# Mutating a minibinder against an RND transporter

The target was an RND transporter from Burkholderiales.

Target sequence: MNFARPLARQLAGLMLGLGVAVAAAAQPVDGEVMRIDQEAGKITLKHGEIKNLDIPAMQMAFRVADPNWLKTLQVHDKVRFSADKVGGQFTITAIEVRK

Starting minibinder: SLMAIMLVLELLKLMYEAKKKYMKSGDEDALEKYLSLYRESLEVIIAARIKEDDFRRKAREVAGGDEELFKIAMRTYDKAMELAQ

Predicted starting complex, target first:
Amino acid sequence: MNFARPLARQLAGLMLGLGVAVAAAAQPVDGEVMRIDQEAGKITLKHGEIKNLDIPAMQMAFRVADPNWLKTLQVHDKVRFSADKVGGQFTITAIEVRK
Amino acid sequence: SLMAIMLVLELLKLMYEAKKKYMKSGDEDALEKYLSLYRESLEVIIAARIKEDDFRRKAREVAGGDEELFKIAMRTYDKAMELAQ
Repeated sequence: MNFARPLARQLAGLMLGLGVAVAAAAQPVDGEVMRIDQEAGKITLKHGEIKNLDIPAMQMAFRVADPNWLKTLQVHDKVRFSADKVGGQFTITAIEVRK
Repeated sequence: SLMAIMLVLELLKLMYEAKKKYMKSGDEDALEKYLSLYRESLEVIIAARIKEDDFRRKAREVAGGDEELFKIAMRTYDKAMELAQ
């Protein structure tokens, strides 16, 4: 079994503090926030290629999986995100501000 | 073949028009058309084994001074070659 939850959280915090290259290499797509529509639960990103969806670099509107993410984002934020097609709609499934 | 190159360049022109329509209006049908034409262009380039020099020469001719169309054409070609590996 595992005690691992408390120890893994400490190690995860340490790894995040170091900003290991593995996290940057694993990040799916870079983009920039161009518009936020909180009422519609949508965000427009100018983004790089999204290989899992065969989308070239472009500016595109996405639905967000969690509308609360839009509350922490601002136009012109540089972001790193994942996207997929959910219920026929292009949807951001993970997003974070990058420095 | 020249026929395949001309087909791809026609698809790319239609693709560029669909992208502009999407950017102007948010028309989701235009987005889907853009992505569909992009994918079809990739398939034709791969299937016809279009050579880079032949494509680049014709793409420059068709685009003329339109650098955005030329860039789209060459990026699409390069992606097709990456996928064909």

All structures and binding effects described here are model predictions, and experiments might show something different.

1. The first candidate carried L35F, and the predicted effect was strongly negative. In the starting design, L35 on the binder's second helix sat against the target's I55 and F90. With phenylalanine there, the binder could not be placed reliably on the target. Both side chains are hydrophobic, so the trouble probably lay in the size and shape of the rigid ring.

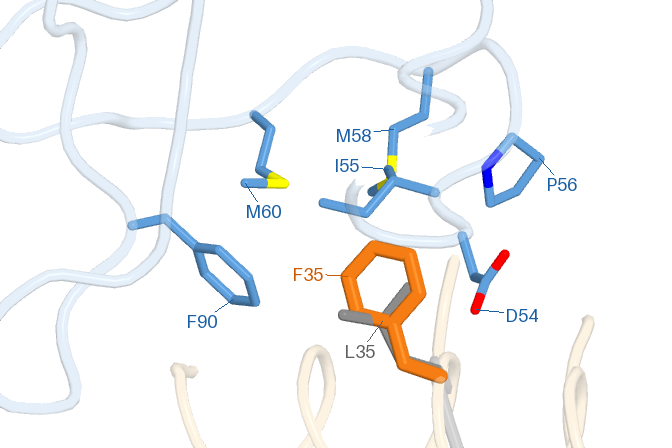
L35F overlaid on the earlier pose, with the old side chain in gray, the new one in orange and target residues, including I55, P56 and F90, in blue. The close-ups each come from a single predicted structure, whose polar contacts are dashed; the description keeps to bonds found in a majority of the models.

2. L35E/Y38F underperformed the starting design in silico by a wide margin. On helix 2, L35 had touched the target's I55 and F90 while Y38 rested on its P56, but the candidate had no convincing binding mode. Putting a charge against a hydrophobic patch is usually costly, which makes L35E the likelier cause, though the loss of the tyrosine hydroxyl may also have mattered.

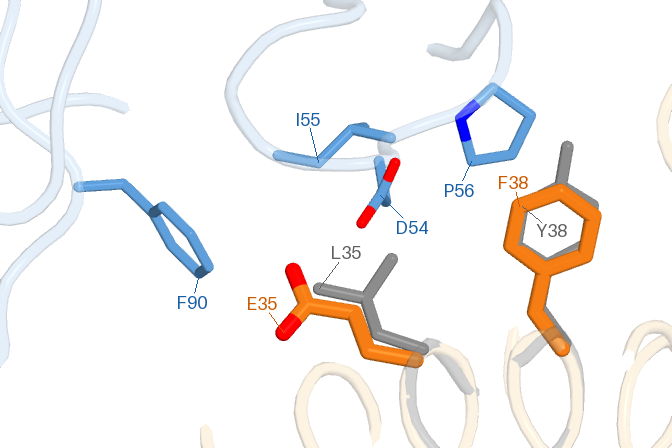
L35E/Y38F overlaid on the earlier pose, beside target residues D54, I55, P56 and F90.

3. For Y38V, the predicted effect was negative. The tyrosine on helix 2 had lain against the target's P56, whereas valine made no lasting contact with the target. Aromatic rings stack well on proline, and the short, branched valine probably could not span the gap. The starting sequence remained the working design.

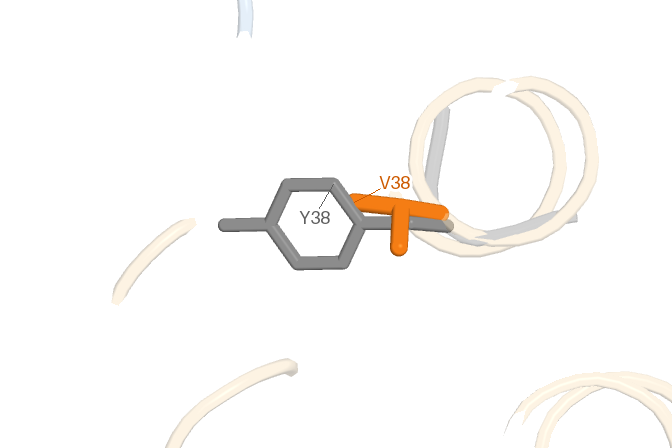
Y38V with the old binder overlaid on the new pose and no target residue near enough to draw.

4. M23E performed about as well as the working design in silico and was not kept. Methionine at this helix 1 position had leaned on the target's Q59, and glutamate gave up that contact without forming a stable replacement. The interaction therefore seemed to contribute little to predicted binding.

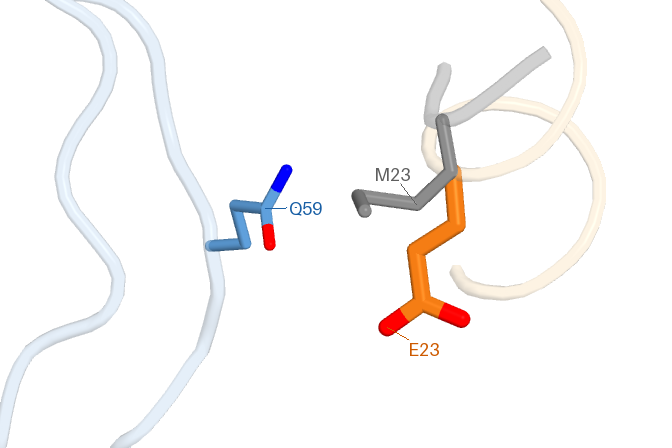
M23E beside the target's Q59.

5. The double mutation L31Y/E32H had a large negative predicted effect. On helix 2, L31 had nestled among the target's M58, M60 and F90, and E32 had formed a salt bridge with its K85. The candidate docked differently, with Y31 hydrogen bonding to the target's E49 and H32 finding no regular partner. A poor fit for tyrosine, the missing charge pair or both could have displaced it.

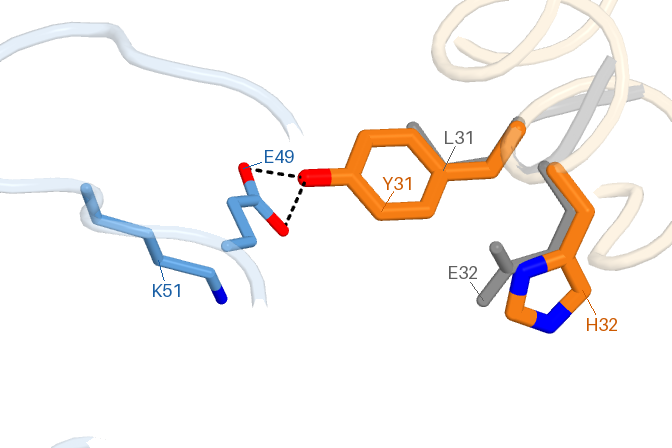
L31Y/E32H near target residues E49 and K51, with the old binder overlaid on the new pose.

6. With Y22Q, the candidate badly underperformed in silico. Y22 on helix 1 had lain against the target's M58 and M60 while hydrogen bonding to the backbone of its A61. After the mutation, no dependable complex emerged. Glutamine can form hydrogen bonds too, but it presumably lacked the reach and broad aromatic face that suited this spot.

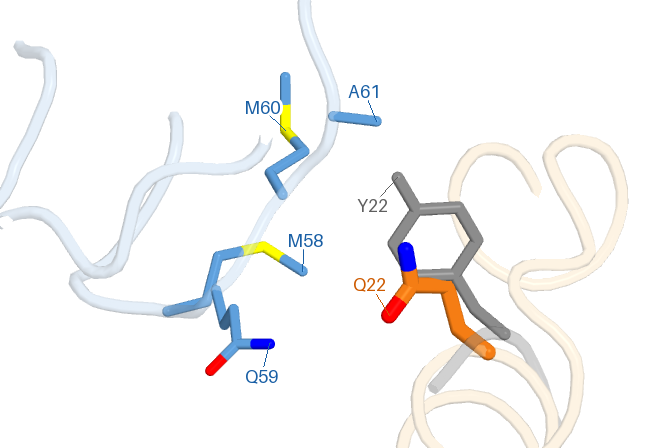
Y22Q overlaid on the earlier pose, with target residues M58, Q59, M60 and A61.

7. R75M outperformed the working design in silico and was carried forward. Neither the arginine nor the methionine at this helix 4 position kept up a contact with the target, so direct contacts did not explain the gain. Removing a positive charge may have suited the local surroundings, but that is conjecture.

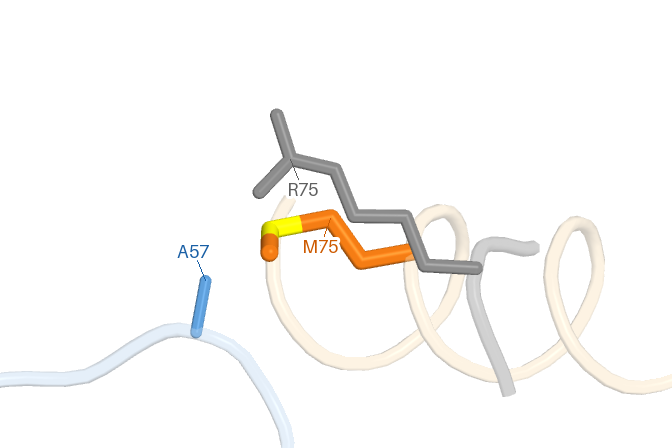
R75M near the target's A57.

8. Next came L31N, whose predicted effect was sharply negative. The leucine's contacts with the target's M58, M60 and F90 disappeared, asparagine established none of its own, and the binder moved to a different pose. Asparagine is close to leucine in shape but polar, which suggests that this helix 2 position depended on hydrophobic character.

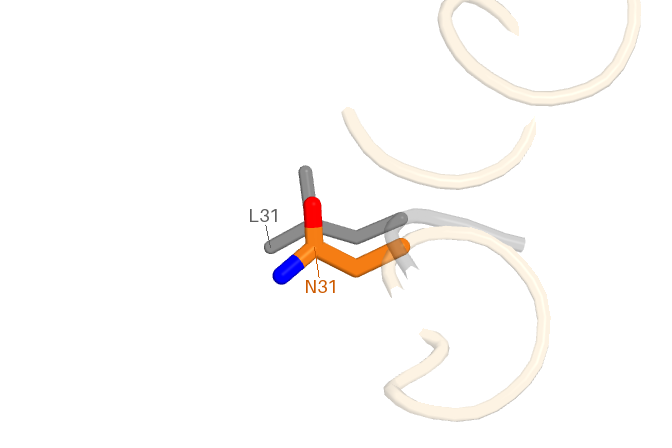
L31N with the old binder overlaid on the new pose and no target residue within drawing range.

9. L35Y also underperformed heavily in silico. Leucine had fitted against the target's I55 and F90, while the tyrosine variant had no well-defined position on the target. This echoed L35F: with or without a hydroxyl, an aromatic ring appeared too bulky or too flat for this part of helix 2.

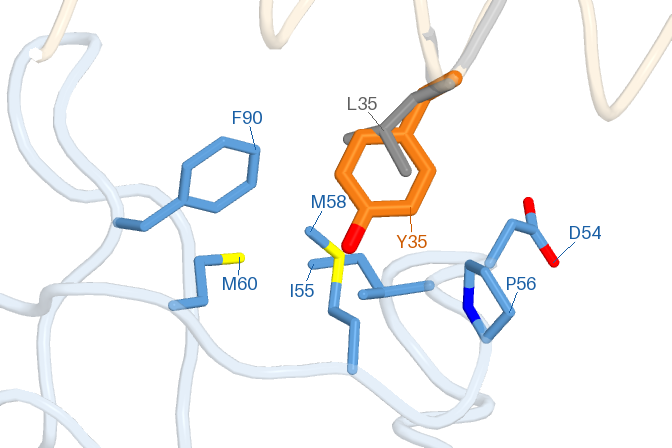
L35Y overlaid on the earlier pose, among target residues including I55, P56 and F90.

10. The predicted effect of R39F/M75Y was strongly negative. In the working design, R39 on helix 2 hydrogen bonded to the backbone of the target's L53, and M75 on helix 4 had no consistent partner. The candidate yielded no trustworthy complex. A phenylalanine side chain cannot make that hydrogen bond, but the added bulk at position 75 could also have contributed.

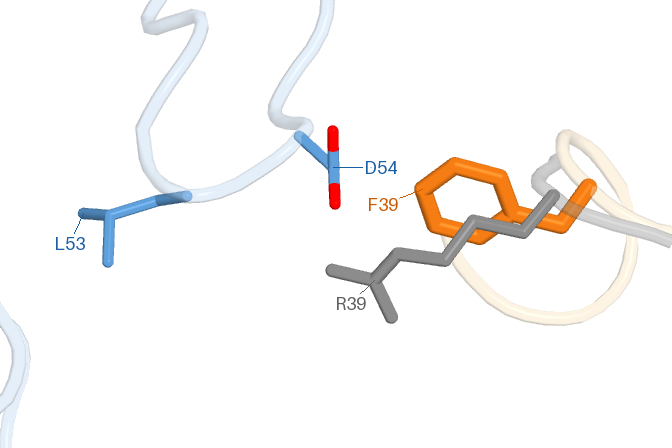
R39F beside target residues L53 and D54.

11. Y22F/R39K underperformed the working design in silico by a large margin. The binder's Y22 and R39 had hydrogen bonded to the target backbone at A61 and L53, respectively, and with both replaced the docking became uncertain. Phenylalanine lacks tyrosine's hydroxyl, and lysine keeps arginine's charge but not its forked hydrogen-bonding group. This candidate alone could not separate the two effects.

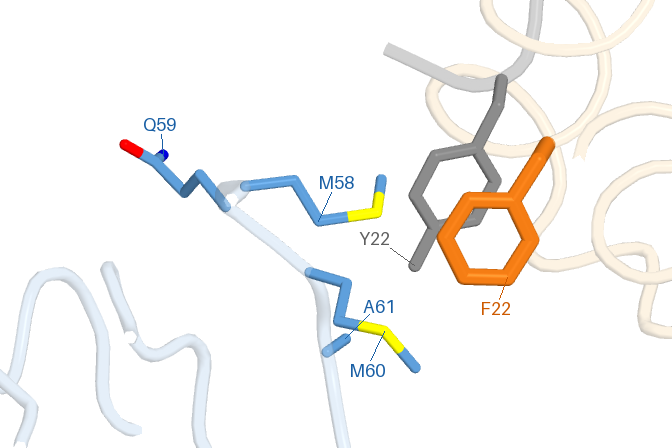
Y22F with target residues M58, Q59, M60 and A61.

12. On its own, Y22F had a strongly negative predicted effect. A ring remained available to meet the target's M58 and M60, yet the binder found no reliable pose. Since only the hydroxyl had been removed, its hydrogen bond to the backbone of the target's A61 looked important. This mutation was also enough to account for the previous result, leaving the effect of R39K unknown.

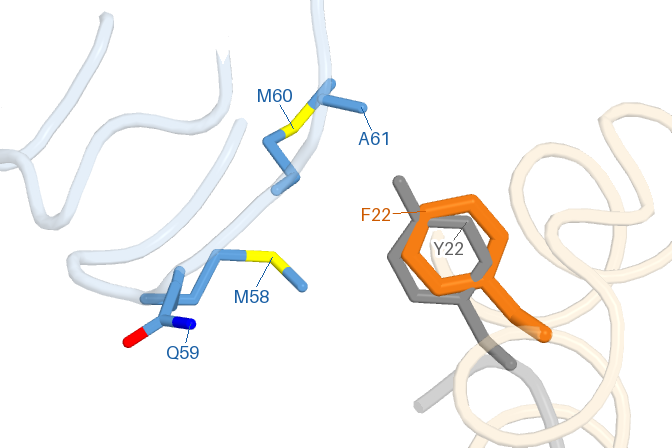
Y22F beside the target segment from M58 to A61.

13. For M15G/E43K, the predicted effect was positive, and both mutations joined R75M in the working design. Neither position 15 on helix 1 nor position 43 on helix 2 engaged the target consistently, before or after. Elsewhere, the binder's R39 gained a hydrogen bond to the backbone of the target's D54. Replacing a glutamate one helical turn away might have freed that arginine, but neither mutation was tried alone, so the credit could not be assigned.

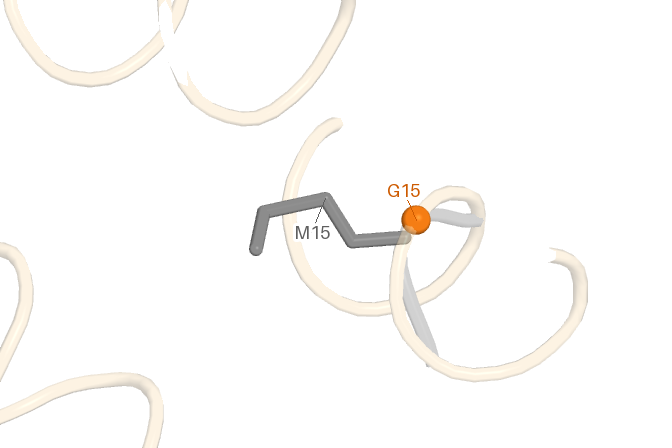
M15G, with no target residue close enough to show.

14. L31W greatly underperformed the updated working design in silico. Where leucine had tucked against the target's M58, M60 and F90, tryptophan left the binder without a credible placement. The largest side chain probably overfilled the site. Taken with L31N, this suggested that position 31 needed moderate size as well as hydrophobicity.

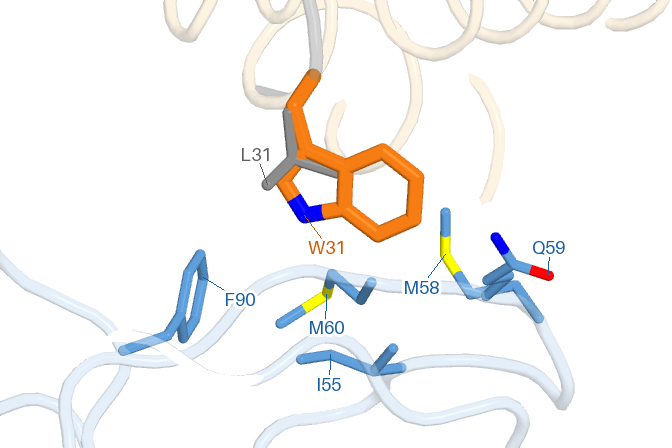
L31W overlaid on the earlier pose, near target residues including M58, M60 and F90.

15. The L42V candidate outperformed the working design in silico and replaced it. Neither leucine nor valine at this helix 2 position held a contact with the target, but new interactions appeared elsewhere. The binder's R39 formed a salt bridge with the target's D54. On helix 4, M75 settled against the target's P56, and E82 paired with its K51. The smaller side chain may have let the helices adjust, bringing these residues closer to their partners.

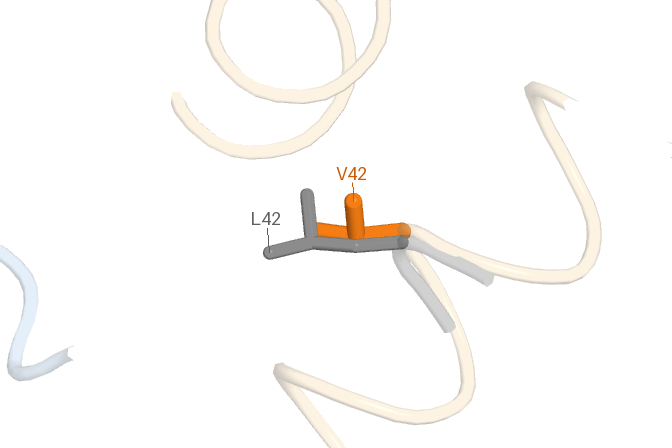
L42V, with no target residue near enough to appear.

16. Y22W produced a large negative predicted effect. Tryptophan still touched the target's M60 and lay against its A61, but the contact with target M58 and the backbone hydrogen bond were gone. As with Y22F, an aromatic ring apparently could not stand in for tyrosine's particular combination of ring and hydroxyl.

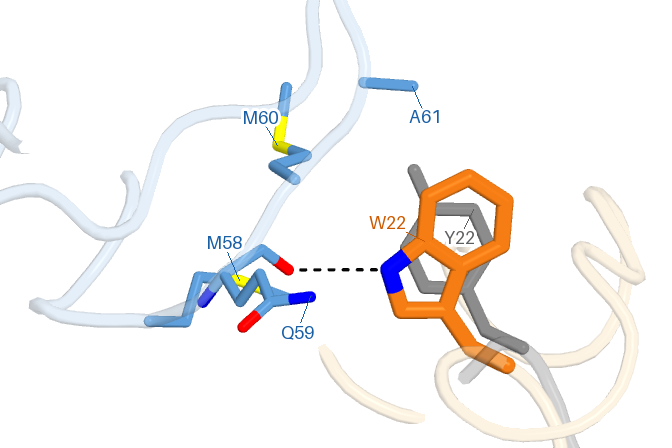
Y22W with target residues M58, Q59, M60 and A61.

17. Y22V/E32M underperformed in silico and was not kept. On helix 1, valine only grazed the target's M58 and Q59, losing tyrosine's close packing and backbone hydrogen bond. On helix 2, M32 traded the salt bridge with the target's K85 for contact with its F90. The setback was milder than for the other Y22 replacements, perhaps because that hydrophobic contact partly compensated, though neither mutation was tested separately.

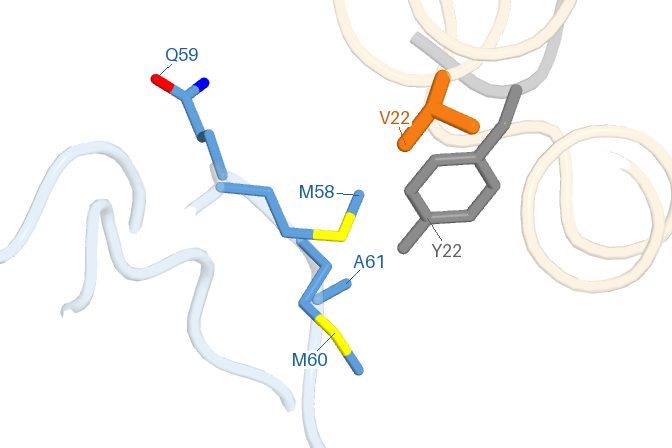
Y22V beside target residues M58, Q59, M60 and A61.

The best design overall was candidate 15, which carried M15G/L42V/E43K/R75M. It far outperformed the starting design in silico, and its interface was predicted with confidence.

Final sequence: SLMAIMLVLELLKLGYEAKKKYMKSGDEDALEKYLSLYRESVKVIIAARIKEDDFRRKAREVAGGDEELFKIAMMTYDKAMELAQ

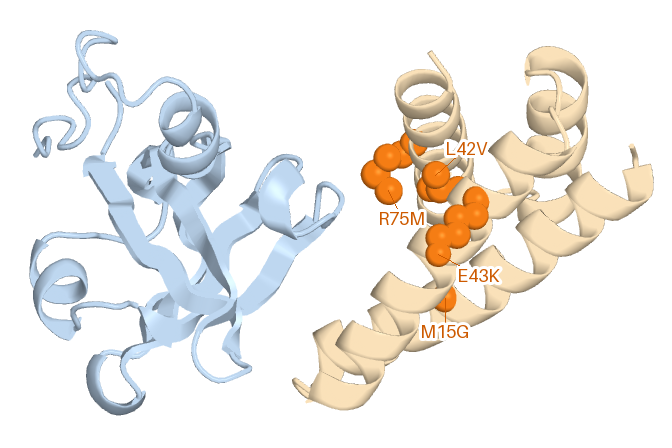
The final complex, with the target in pale blue, the binder in pale orange and side chains that differ from the start as orange spheres.

Against this target, the predictions favored a binder that covered the hydrophobic surface formed by I55, P56, M58, M60 and F90 with closely fitting side chains. Leucine suited binder positions 31 and 35, and every candidate with an aromatic or polar residue at either fared much worse. Binder position 22 favored tyrosine, which both lay against the target's methionines and hydrogen bonded to its A61 backbone. The binder's Y34 and Y38 flanked the target's P56, and shortening Y38 to valine was unfavorable, while binder position 23 tolerated glutamate.

Around that core, the favored design paired binder E32 with target K85, binder K79 with target E49, and binder E82 with target K51, although E82 also sat near the like charge of the target's E49. The binder's R39 engaged the target's D54 side chain and the backbone of L53 and D54. None of these polar contacts was tested in isolation. The predictions also favored methionine at binder position 75, which eventually reached the target's P56, and valine at position 42, which seemed to act indirectly. Overall, they supported keeping the central tyrosines and leucines, avoiding extra bulk or charge in the hydrophobic core, and seeking gains at positions outside it.